# Nanobody variants against a PH domain-containing protein from Intramacronucleata

Target: MIMKEGWIFKRSRYLQQWKKRYAVLTKDHLLTFREKGTYINPTEAIKMDVCSTVKSSDDEINKEFSFKLDIAGTTFFFYAESYEEKEGWIGALGRSMIKPSIMIDEAFDNEYM

Starting nanobody, numbered sequentially along the chain: QVQLQESGGGLVQAGGSLRLSCAASGRTSSILSMAWFRQTPGKEREFVAAIIWIGEIPLYADSVKGRLTISRGNAKNTVSLQMNVLKPDDTAVYYCAAGVRRGDEPTIYWGQGTQVTVSS

The predicted pose of the binder on its target:
């Protein structure tokens, strides 16, 4: 199930060049592609359960509408075409990093159950 | 080189089922994904379903959600497309595709296609 998809720009890790990518967020992976609509040649596949943070990076890298994903030892940078799209991606990515089975009654303390 | 062989096509009544299979051979270690596309005469090839090897992530076109299921087969480098509740609109040549990353340029290998005909 696709949770969000659309064009974004992704910074290459070695040369730090911005590349246009078609991003597809599923329940547990962020995939990027060079083309829209084929879904068969990902350029990146990022498992969301190993990501630690998603947040704005405009000031950090001096790039408007940018955001980052932190994974142990690696950071991915992206930018969107607008503030609204950037916020949409941060929200969608943040939601995908939350595992659905974390709420049990004993975990909320005895006063809730 | 990657070679793809489809099987399982045929004639089926509306509401019926078919299972397509595709086996990849050759230099298969670089396959990133496998997919099904379909085409009717006079129209462009249409994406149906894909499965991304890493994580075995299925992706579907909106027109087929809930009726078609892509999965990896038991044999290595094999995918299946389970097609249920078939409609006449599903009539097409179904092509298997394999996505391969070779250097900086993505490459798609195509099978020869298998005909699916759904009669009313």
């Amino acid at each position: 199930m696709i949770m969000k998809e659309g064009w974004i720009f992704k910074r290459s890790r070695y040369l730090q060049q911005w590349k246009k990518r078609y991003a597809v967020l599923t329940k547990d992976h962020l995939l990027t592609f060079r083309e829209k609509g084929t879904y068969i040649n990902p350029t990146e596949a990022i498992k969301m359960d190993v990501c630690s943070t998603v947040k704005s990076s405009d000031d950090e890298i001096n790039k408007e509408f940018s955001f980052k994903l932190d994974i142990a030892g690696t950071t991915f940078f992206f930018y969107a075409e607008s503030y609204e799209e950037k916020e949409g991606w941060i929200g969608a990515l943040g939601r995908s990093m939350i595992k659905p089975s974390i709420m049990i009654d004993e975990a909320f303390d005895n006063e809730y159950m | 080189q990657v070679q793809l062989q489809e099987s399982g096509g045929g004639l089926v009544q509306a509401g019926g089922s078919l299972r397509l299979s595709c086996a990849a051979s050759g230099r298969t270690s670089s396959i990133l994904s496998m997919a099904w596309f379909r085409q009717t005469p006079g129209k462009e090839r249409e994406f149906v379903a894909a499965i991304i090897w890493i994580g075995e992530i299925p992706l579907y076109a909106d027109s087929v959600k809930g009726r078609l299921t892509i999965s990896r087969g038991n044999a290595k480098n094999t995918v299946s497309l389970q097609m249920n509740v078939l409609k006449p609109d599903d009539t097409a040549v179904y092509y298997c595709a394999a996505g391969v990353r070779r250097g900086d340029e993505p490459t798609i290998y195509w099978g020869q296609g298998t005909q699916v005909t759904v009669s009313s």

All structures and binding outcomes here are computed predictions, not measurements.

## Methionine in place of Gly99, leucine in place of Thr107

Both positions lie in the binder's CDR3. Gly99 grazes target Ile40 and Asn41, and the backbone of Thr107 hydrogen-bonds to Asn41. Relative to the starting design, our baseline, this variant is expected to hurt binding badly. It has no reliable pose, so I can only suspect that methionine needs room that glycine leaves free.

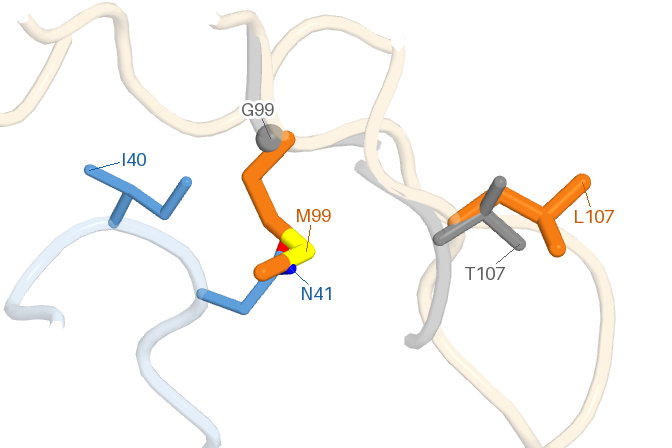
Met99 and Leu107 overlaid on the earlier pose near Ile40 and Asn41, with old side chains gray, new ones orange and target residues blue. Each close-up shows one of several predicted models, with close polar atoms joined by dashes; the text goes by what most predictions agree on, which may be fewer bonds.

## Serine in place of Ile57, threonine in place of Leu59

In CDR2, Ile57 rests against target Thr26 and His29, and Leu59 against Ile2 and Tyr39. The pair is expected to hurt. The model cannot place the binder convincingly, perhaps because small polar side chains give up hydrophobic packing.

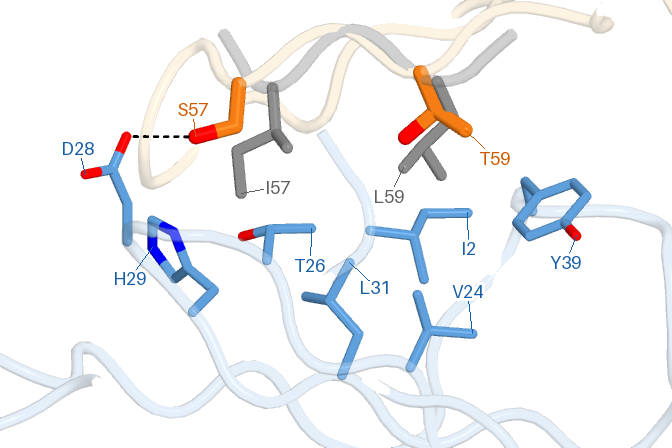
Ser57 and Thr59 near target Ile2, Thr26, His29 and Tyr39.

## Leucine in place of Ile52, lysine in place of Gly99

Ile52 in CDR2 lies against target Pro42, while Gly99 skims Ile40 and Asn41. These changes are expected to hurt severely, and no dependable pose emerges. Burying a long, charged lysine seems the likelier problem, though leucine may contribute.

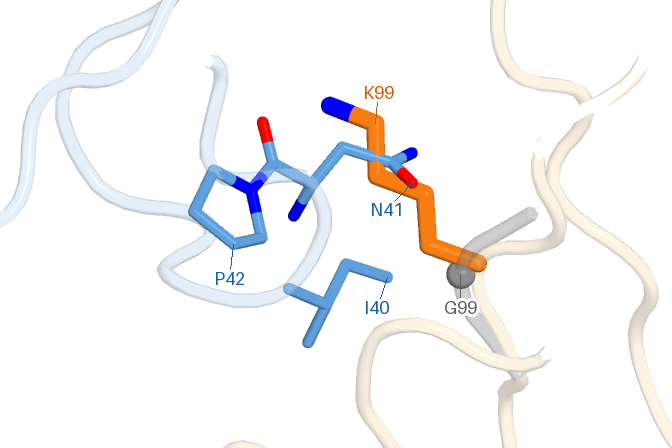
Lys99 overlaid on the earlier pose beside target Ile40, Asn41 and Pro42.

## Threonine in place of Val100, leucine in place of Pro106

Within CDR3, Val100 makes a backbone hydrogen bond to target Asn41, and Pro106 contacts Arg34 and Asn41. Together the changes are expected to help, and this becomes the baseline. Thr100 and Leu106 keep the same partners, so the contacts don't explain the gain. Threonine may suit the polar surroundings, or losing proline may relax the loop.

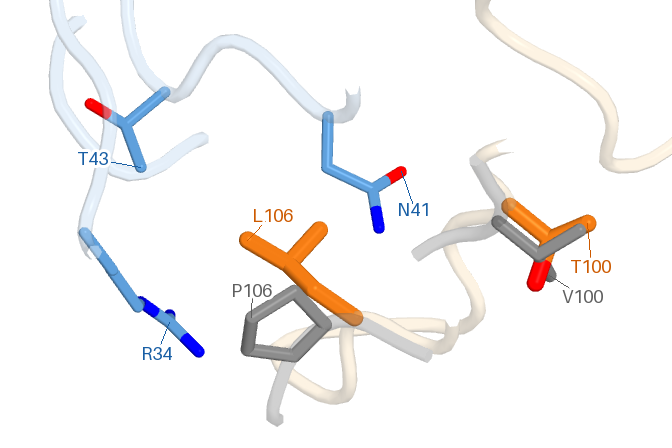
Thr100 and Leu106 near target Arg34, Asn41 and Thr43, with the old binder overlaid on the new pose.

## Tyrosine in place of Ala97, leucine in place of Gly99

These small CDR3 residues both brush target Ile40, and Gly99 also reaches Asn41. Enlarging them is expected to hurt a great deal. The binder's placement becomes uncertain, suggesting that light contact here does not mean spare room.

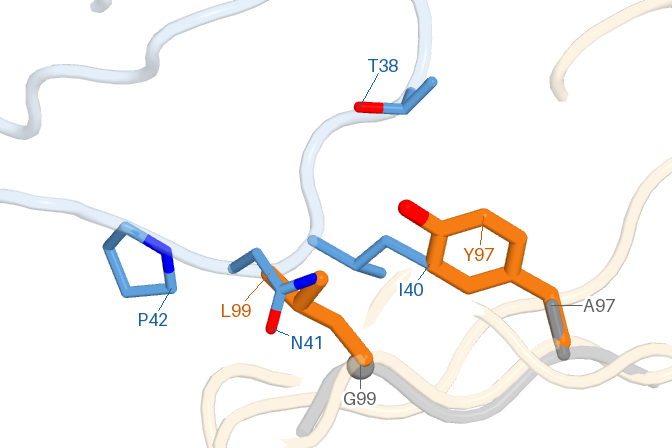
Tyr97 and Leu99 overlaid on the earlier pose near target Ile40 and Asn41.

## Arginine in place of Ser33, tyrosine in place of Ile54

In the baseline, CDR1's Ser33 sits against target Ile40 and hydrogen-bonds to the Asn41 backbone, while CDR2's Ile54 just reaches Ala45. The variant is expected to hurt badly and has no credible pose. Arginine may be too long for serine's close approach to the target backbone.

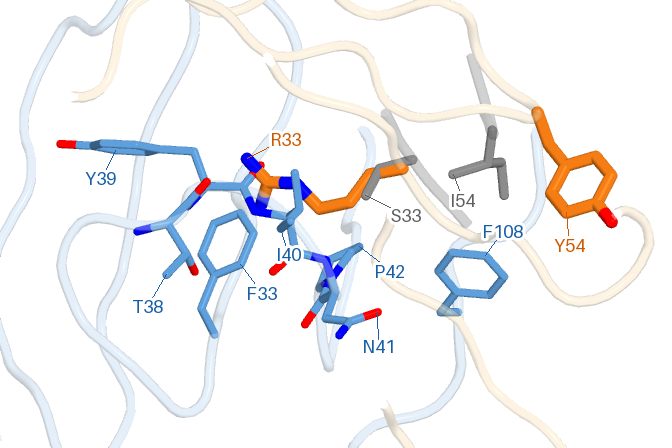
Arg33 and Tyr54 overlaid on the earlier pose near target Tyr39, Ile40, Asn41 and Pro42.

## Tyrosine in place of Ala35, tryptophan in place of Asp104

Ala35 in CDR1 grazes target Ile40, and Asp104 in CDR3 makes a backbone hydrogen bond to Arg34. This combination is expected to hurt.

Tyr35 packs against target Tyr39 and Ile40 and hydrogen-bonds to the Tyr39 and Asn41 backbones, and binder Phe37 gains Ile40. But binder Leu32, Ser33 and Ala50 lose their packing, and Trp104 only skims Arg34. The tyrosine probably makes its contacts at its neighbors' expense.

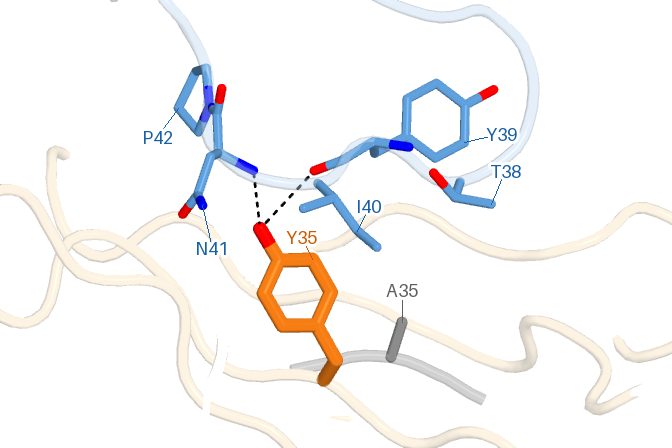
Tyr35 beside the target loop from Thr38 to Pro42.

## Tyrosine in place of Ile54, isoleucine in place of Arg101

Ile54 lightly touches target Ala45, and CDR3's Arg101 skims Pro42 and Thr43. Changing both is expected to hurt. Neither newcomer holds a steady contact, and binder Leu32 loses Pro42, so these peripheral residues may help seat the loops.

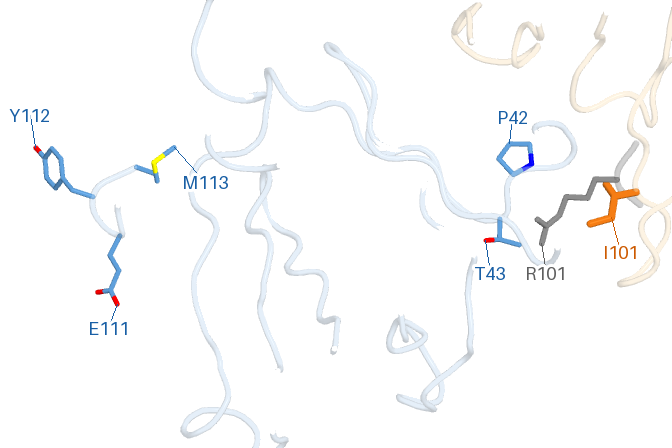
Ile101 near target Pro42, Thr43 and Glu111.

## Tyrosine in place of Thr107, phenylalanine in place of Ile108

Thr107 bonds through its backbone to target Asn41, and its CDR3 neighbor Ile108 covers Thr38 and Ile40. The aromatic pair is expected to hurt. Those contacts survive and Phe108 adds Asn41, so the reason for the loss is unclear.

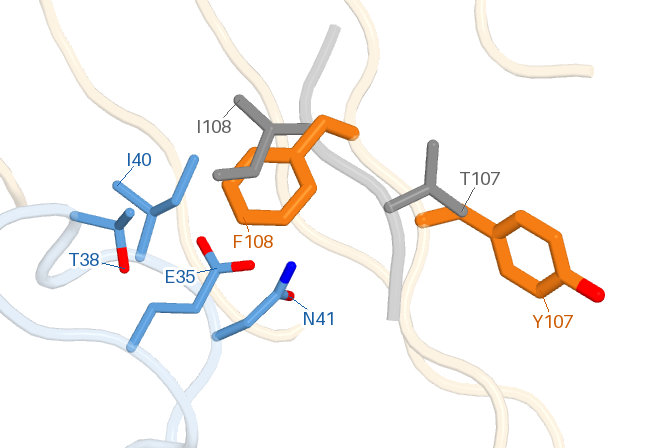
Tyr107 and Phe108 near target Thr38, Ile40 and Asn41.

## Valine in place of Ala35, methionine in place of Ile57

Ala35 brushes target Ile40, while Ile57 now rests on His29 and Leu31. These modest changes are expected to hurt. Val35 packs more fully against Ile40, Met57 adds Thr26, and binder Ile52 gains Leu31. Yet binder Ala50 loses Tyr39, as it did with Tyr35, hinting that bulk at 35 disturbs the fit.

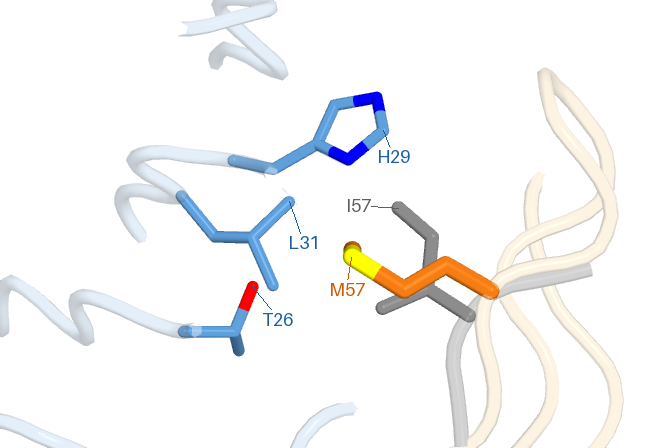
Met57 with target Thr26, His29 and Leu31.

## Isoleucine in place of Gly99, glutamate in place of Asp104

Gly99 lies close to target Ile40 and Asn41, and the Asp104 backbone bonds to Arg34. The variant is expected to hurt severely, with no trustworthy pose. Glutamate keeps the charge, so I suspect the branched isoleucine more.

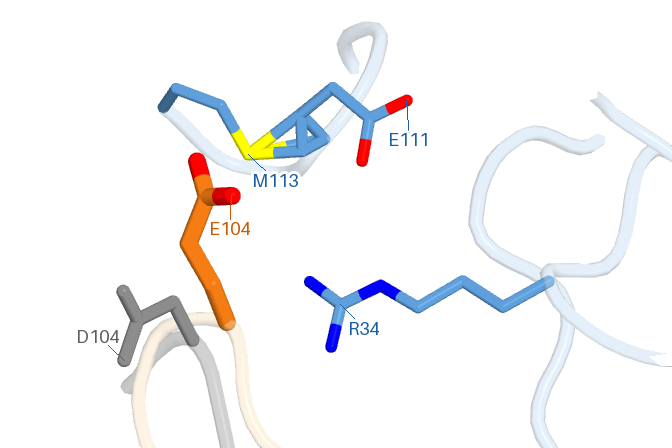
Glu104 overlaid on the earlier pose near target Arg34, Glu111 and Met113.

## Alanine in place of Gly99, tyrosine in place of Leu106

Gly99 skims target Ile40 and Asn41, while Leu106 leans on Arg34 and Asn41. The changes are expected to hurt badly, leaving the pose unresolved. Even a methyl group may be too much at 99, or the loop may need glycine's backbone freedom, although Tyr106 could also be responsible.

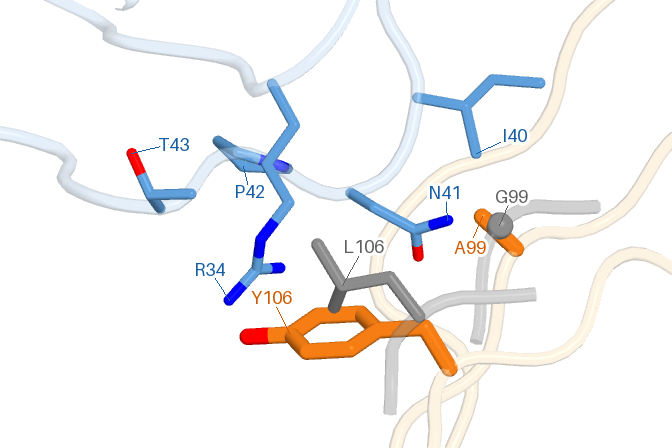
Ala99 and Tyr106 near target Arg34, Ile40 and Asn41.

## Leucine in place of Ile54, proline in place of Arg101

Ile54 grazes target Ala45, and Arg101 grazes Pro42 and Thr43. This pairing is expected to hurt. Pro101 picks up Asn41, but Leu54 has no steady partner and binder Leu32 again loses Pro42. That edge of the interface may be loosening.

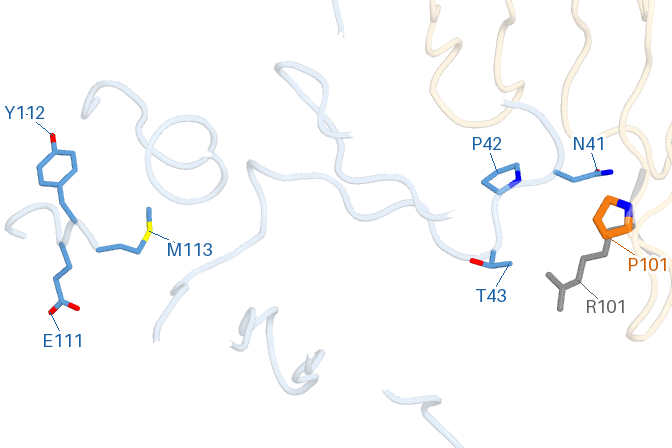
Pro101 near target Asn41, Pro42 and Thr43.

## Serine in place of Glu56, aspartate in place of Thr107

Glu56 in CDR2 has no steady target contact, and Thr107 makes its backbone bond to target Asn41. The two changes are expected to help, and both enter the baseline. Ser56 still has no steady partner, Asp107 keeps the bond, and binder Ile52 gains target Phe33. CDR2 may settle slightly differently, but neither change can be credited alone.

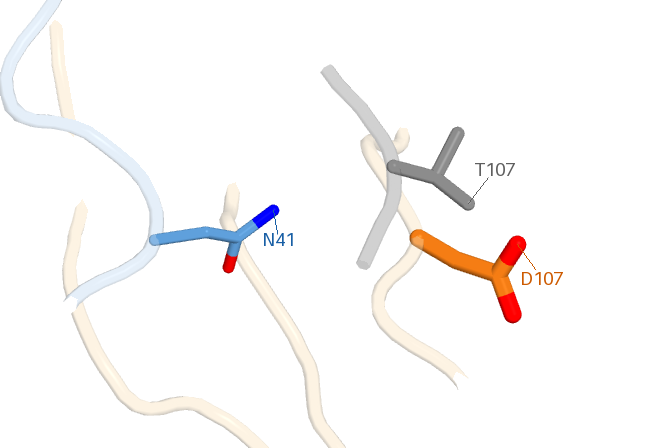
Asp107 beside target Asn41.

## Threonine in place of Gly99, glutamine in place of Thr100

Gly99 brushes target Ile40 and Asn41, and the Thr100 backbone bonds to Asn41. Replacing both is expected to hurt greatly. No convincing pose remains, consistent with a tight spot at 99 that polarity does not relieve.

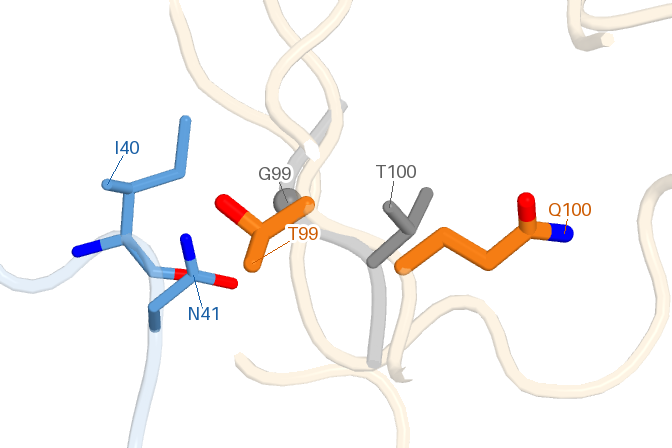
Thr99 and Gln100 overlaid on the earlier pose near target Ile40 and Asn41.

## Valine in place of Ile52, asparagine in place of Arg101

Ile52 now spans target Leu31, Phe33 and Pro42, while Arg101 just reaches Thr43. Shortening both is expected to hurt. Val52 retains only Leu31, and Asn101 has no steady contact. Isoleucine's extra carbon probably helps bridge this hydrophobic patch.

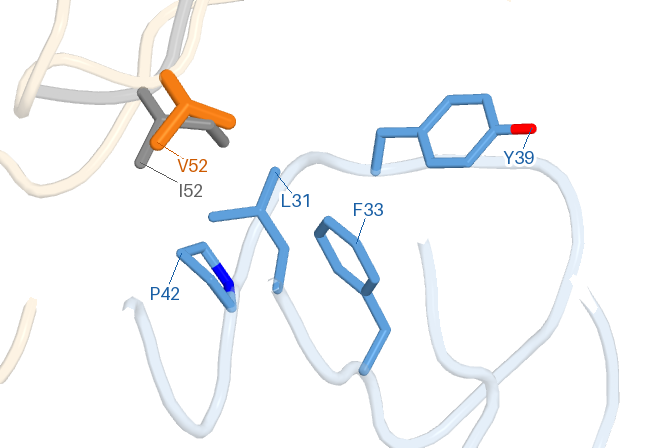
Val52 near target Leu31, Phe33 and Pro42.

## Asparagine in place of Gly99, phenylalanine in place of Arg101

Gly99 lightly contacts target Ile40 and Asn41, as Arg101 does Thr43. The variant is expected to hurt severely and cannot be placed reliably. It resembles the other Gly99 replacements, though each came with a second change.

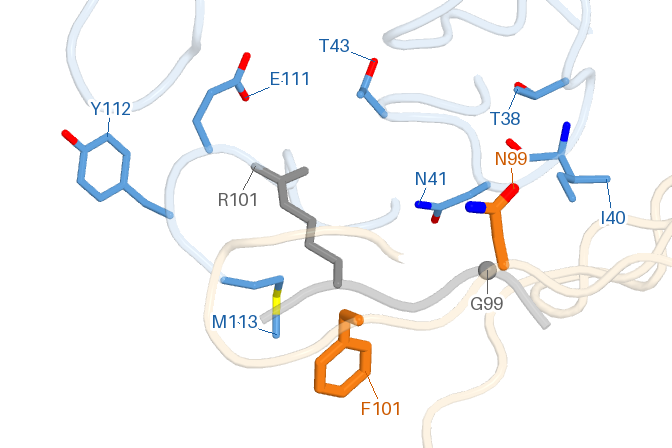
Asn99 and Phe101 near target Ile40, Asn41 and Thr43.

## Isoleucine in place of Leu32, valine in place of Ile54

Leu32 in CDR1 rests on target Pro42, and Ile54 skims His29 and Ala45. These conservative changes are expected to help, and both are kept. Ile32 holds Pro42, while Val54 now packs against Ala45. The smaller valine may sit more snugly, though Ile32 could share the credit.

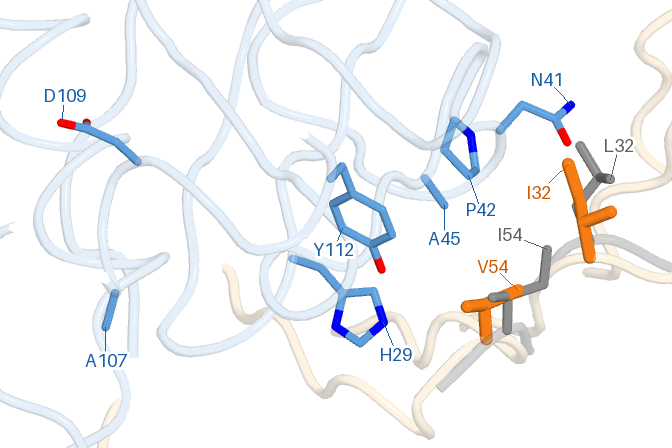
Ile32 and Val54 near target His29, Pro42 and Ala45.

## What this target wants from a binder

That last variant is the best design, carrying Ile32, Val54, Ser56, Thr100, Leu106 and Asp107. It is predicted to bind far better than the start, with moderate confidence in the modelled interface.

Final nanobody: QVQLQESGGGLVQAGGSLRLSCAASGRTSSIISMAWFRQTPGKEREFVAAIIWVGSIPLYADSVKGRLTISRGNAKNTVSLQMNVLKPDDTAVYYCAAGTRRGDELDIYWGQGTQVTVSS

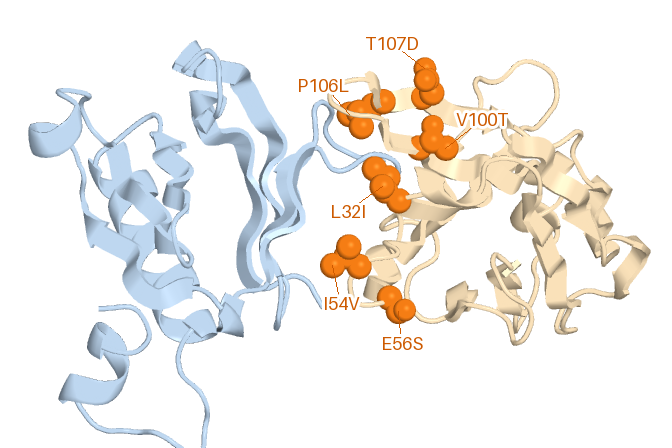
The final complex, with the target pale blue, the binder pale orange and side chains changed from the start as orange spheres.

The predictions favor a close fit around the target loop from Thr38 to Pro42. Small binder residues, Ser33, Ala35 and Gly99, suit the space beside Ile40, with Ile108 packing alongside. The backbones of binder Thr100 and Asp107 hydrogen-bond to Asn41, and Leu106 lies against Asn41 and Arg34. Binder Arg101 bonds to the Thr43 backbone and appears worth keeping.

Around that center, the predictions favor hydrophobic packing. Binder Phe37, Phe47, Ala50 and Leu59 cover target Thr38 and Tyr39. Binder Ile32 and Ile52 meet Pro42, with Ile52 also reaching Leu31 and Phe33. Binder Ile57 rests on His29 and Leu31, and Val54 on Ala45.

On the binder, the predictions argue against replacing Gly99, enlarging 33 or 35, shortening 52, or putting small polar residues at 57 and 59. Every variant that added an aromatic ring is also expected to hurt, even where it gained contacts. Since all changes came in pairs, these preferences for individual positions remain inferences.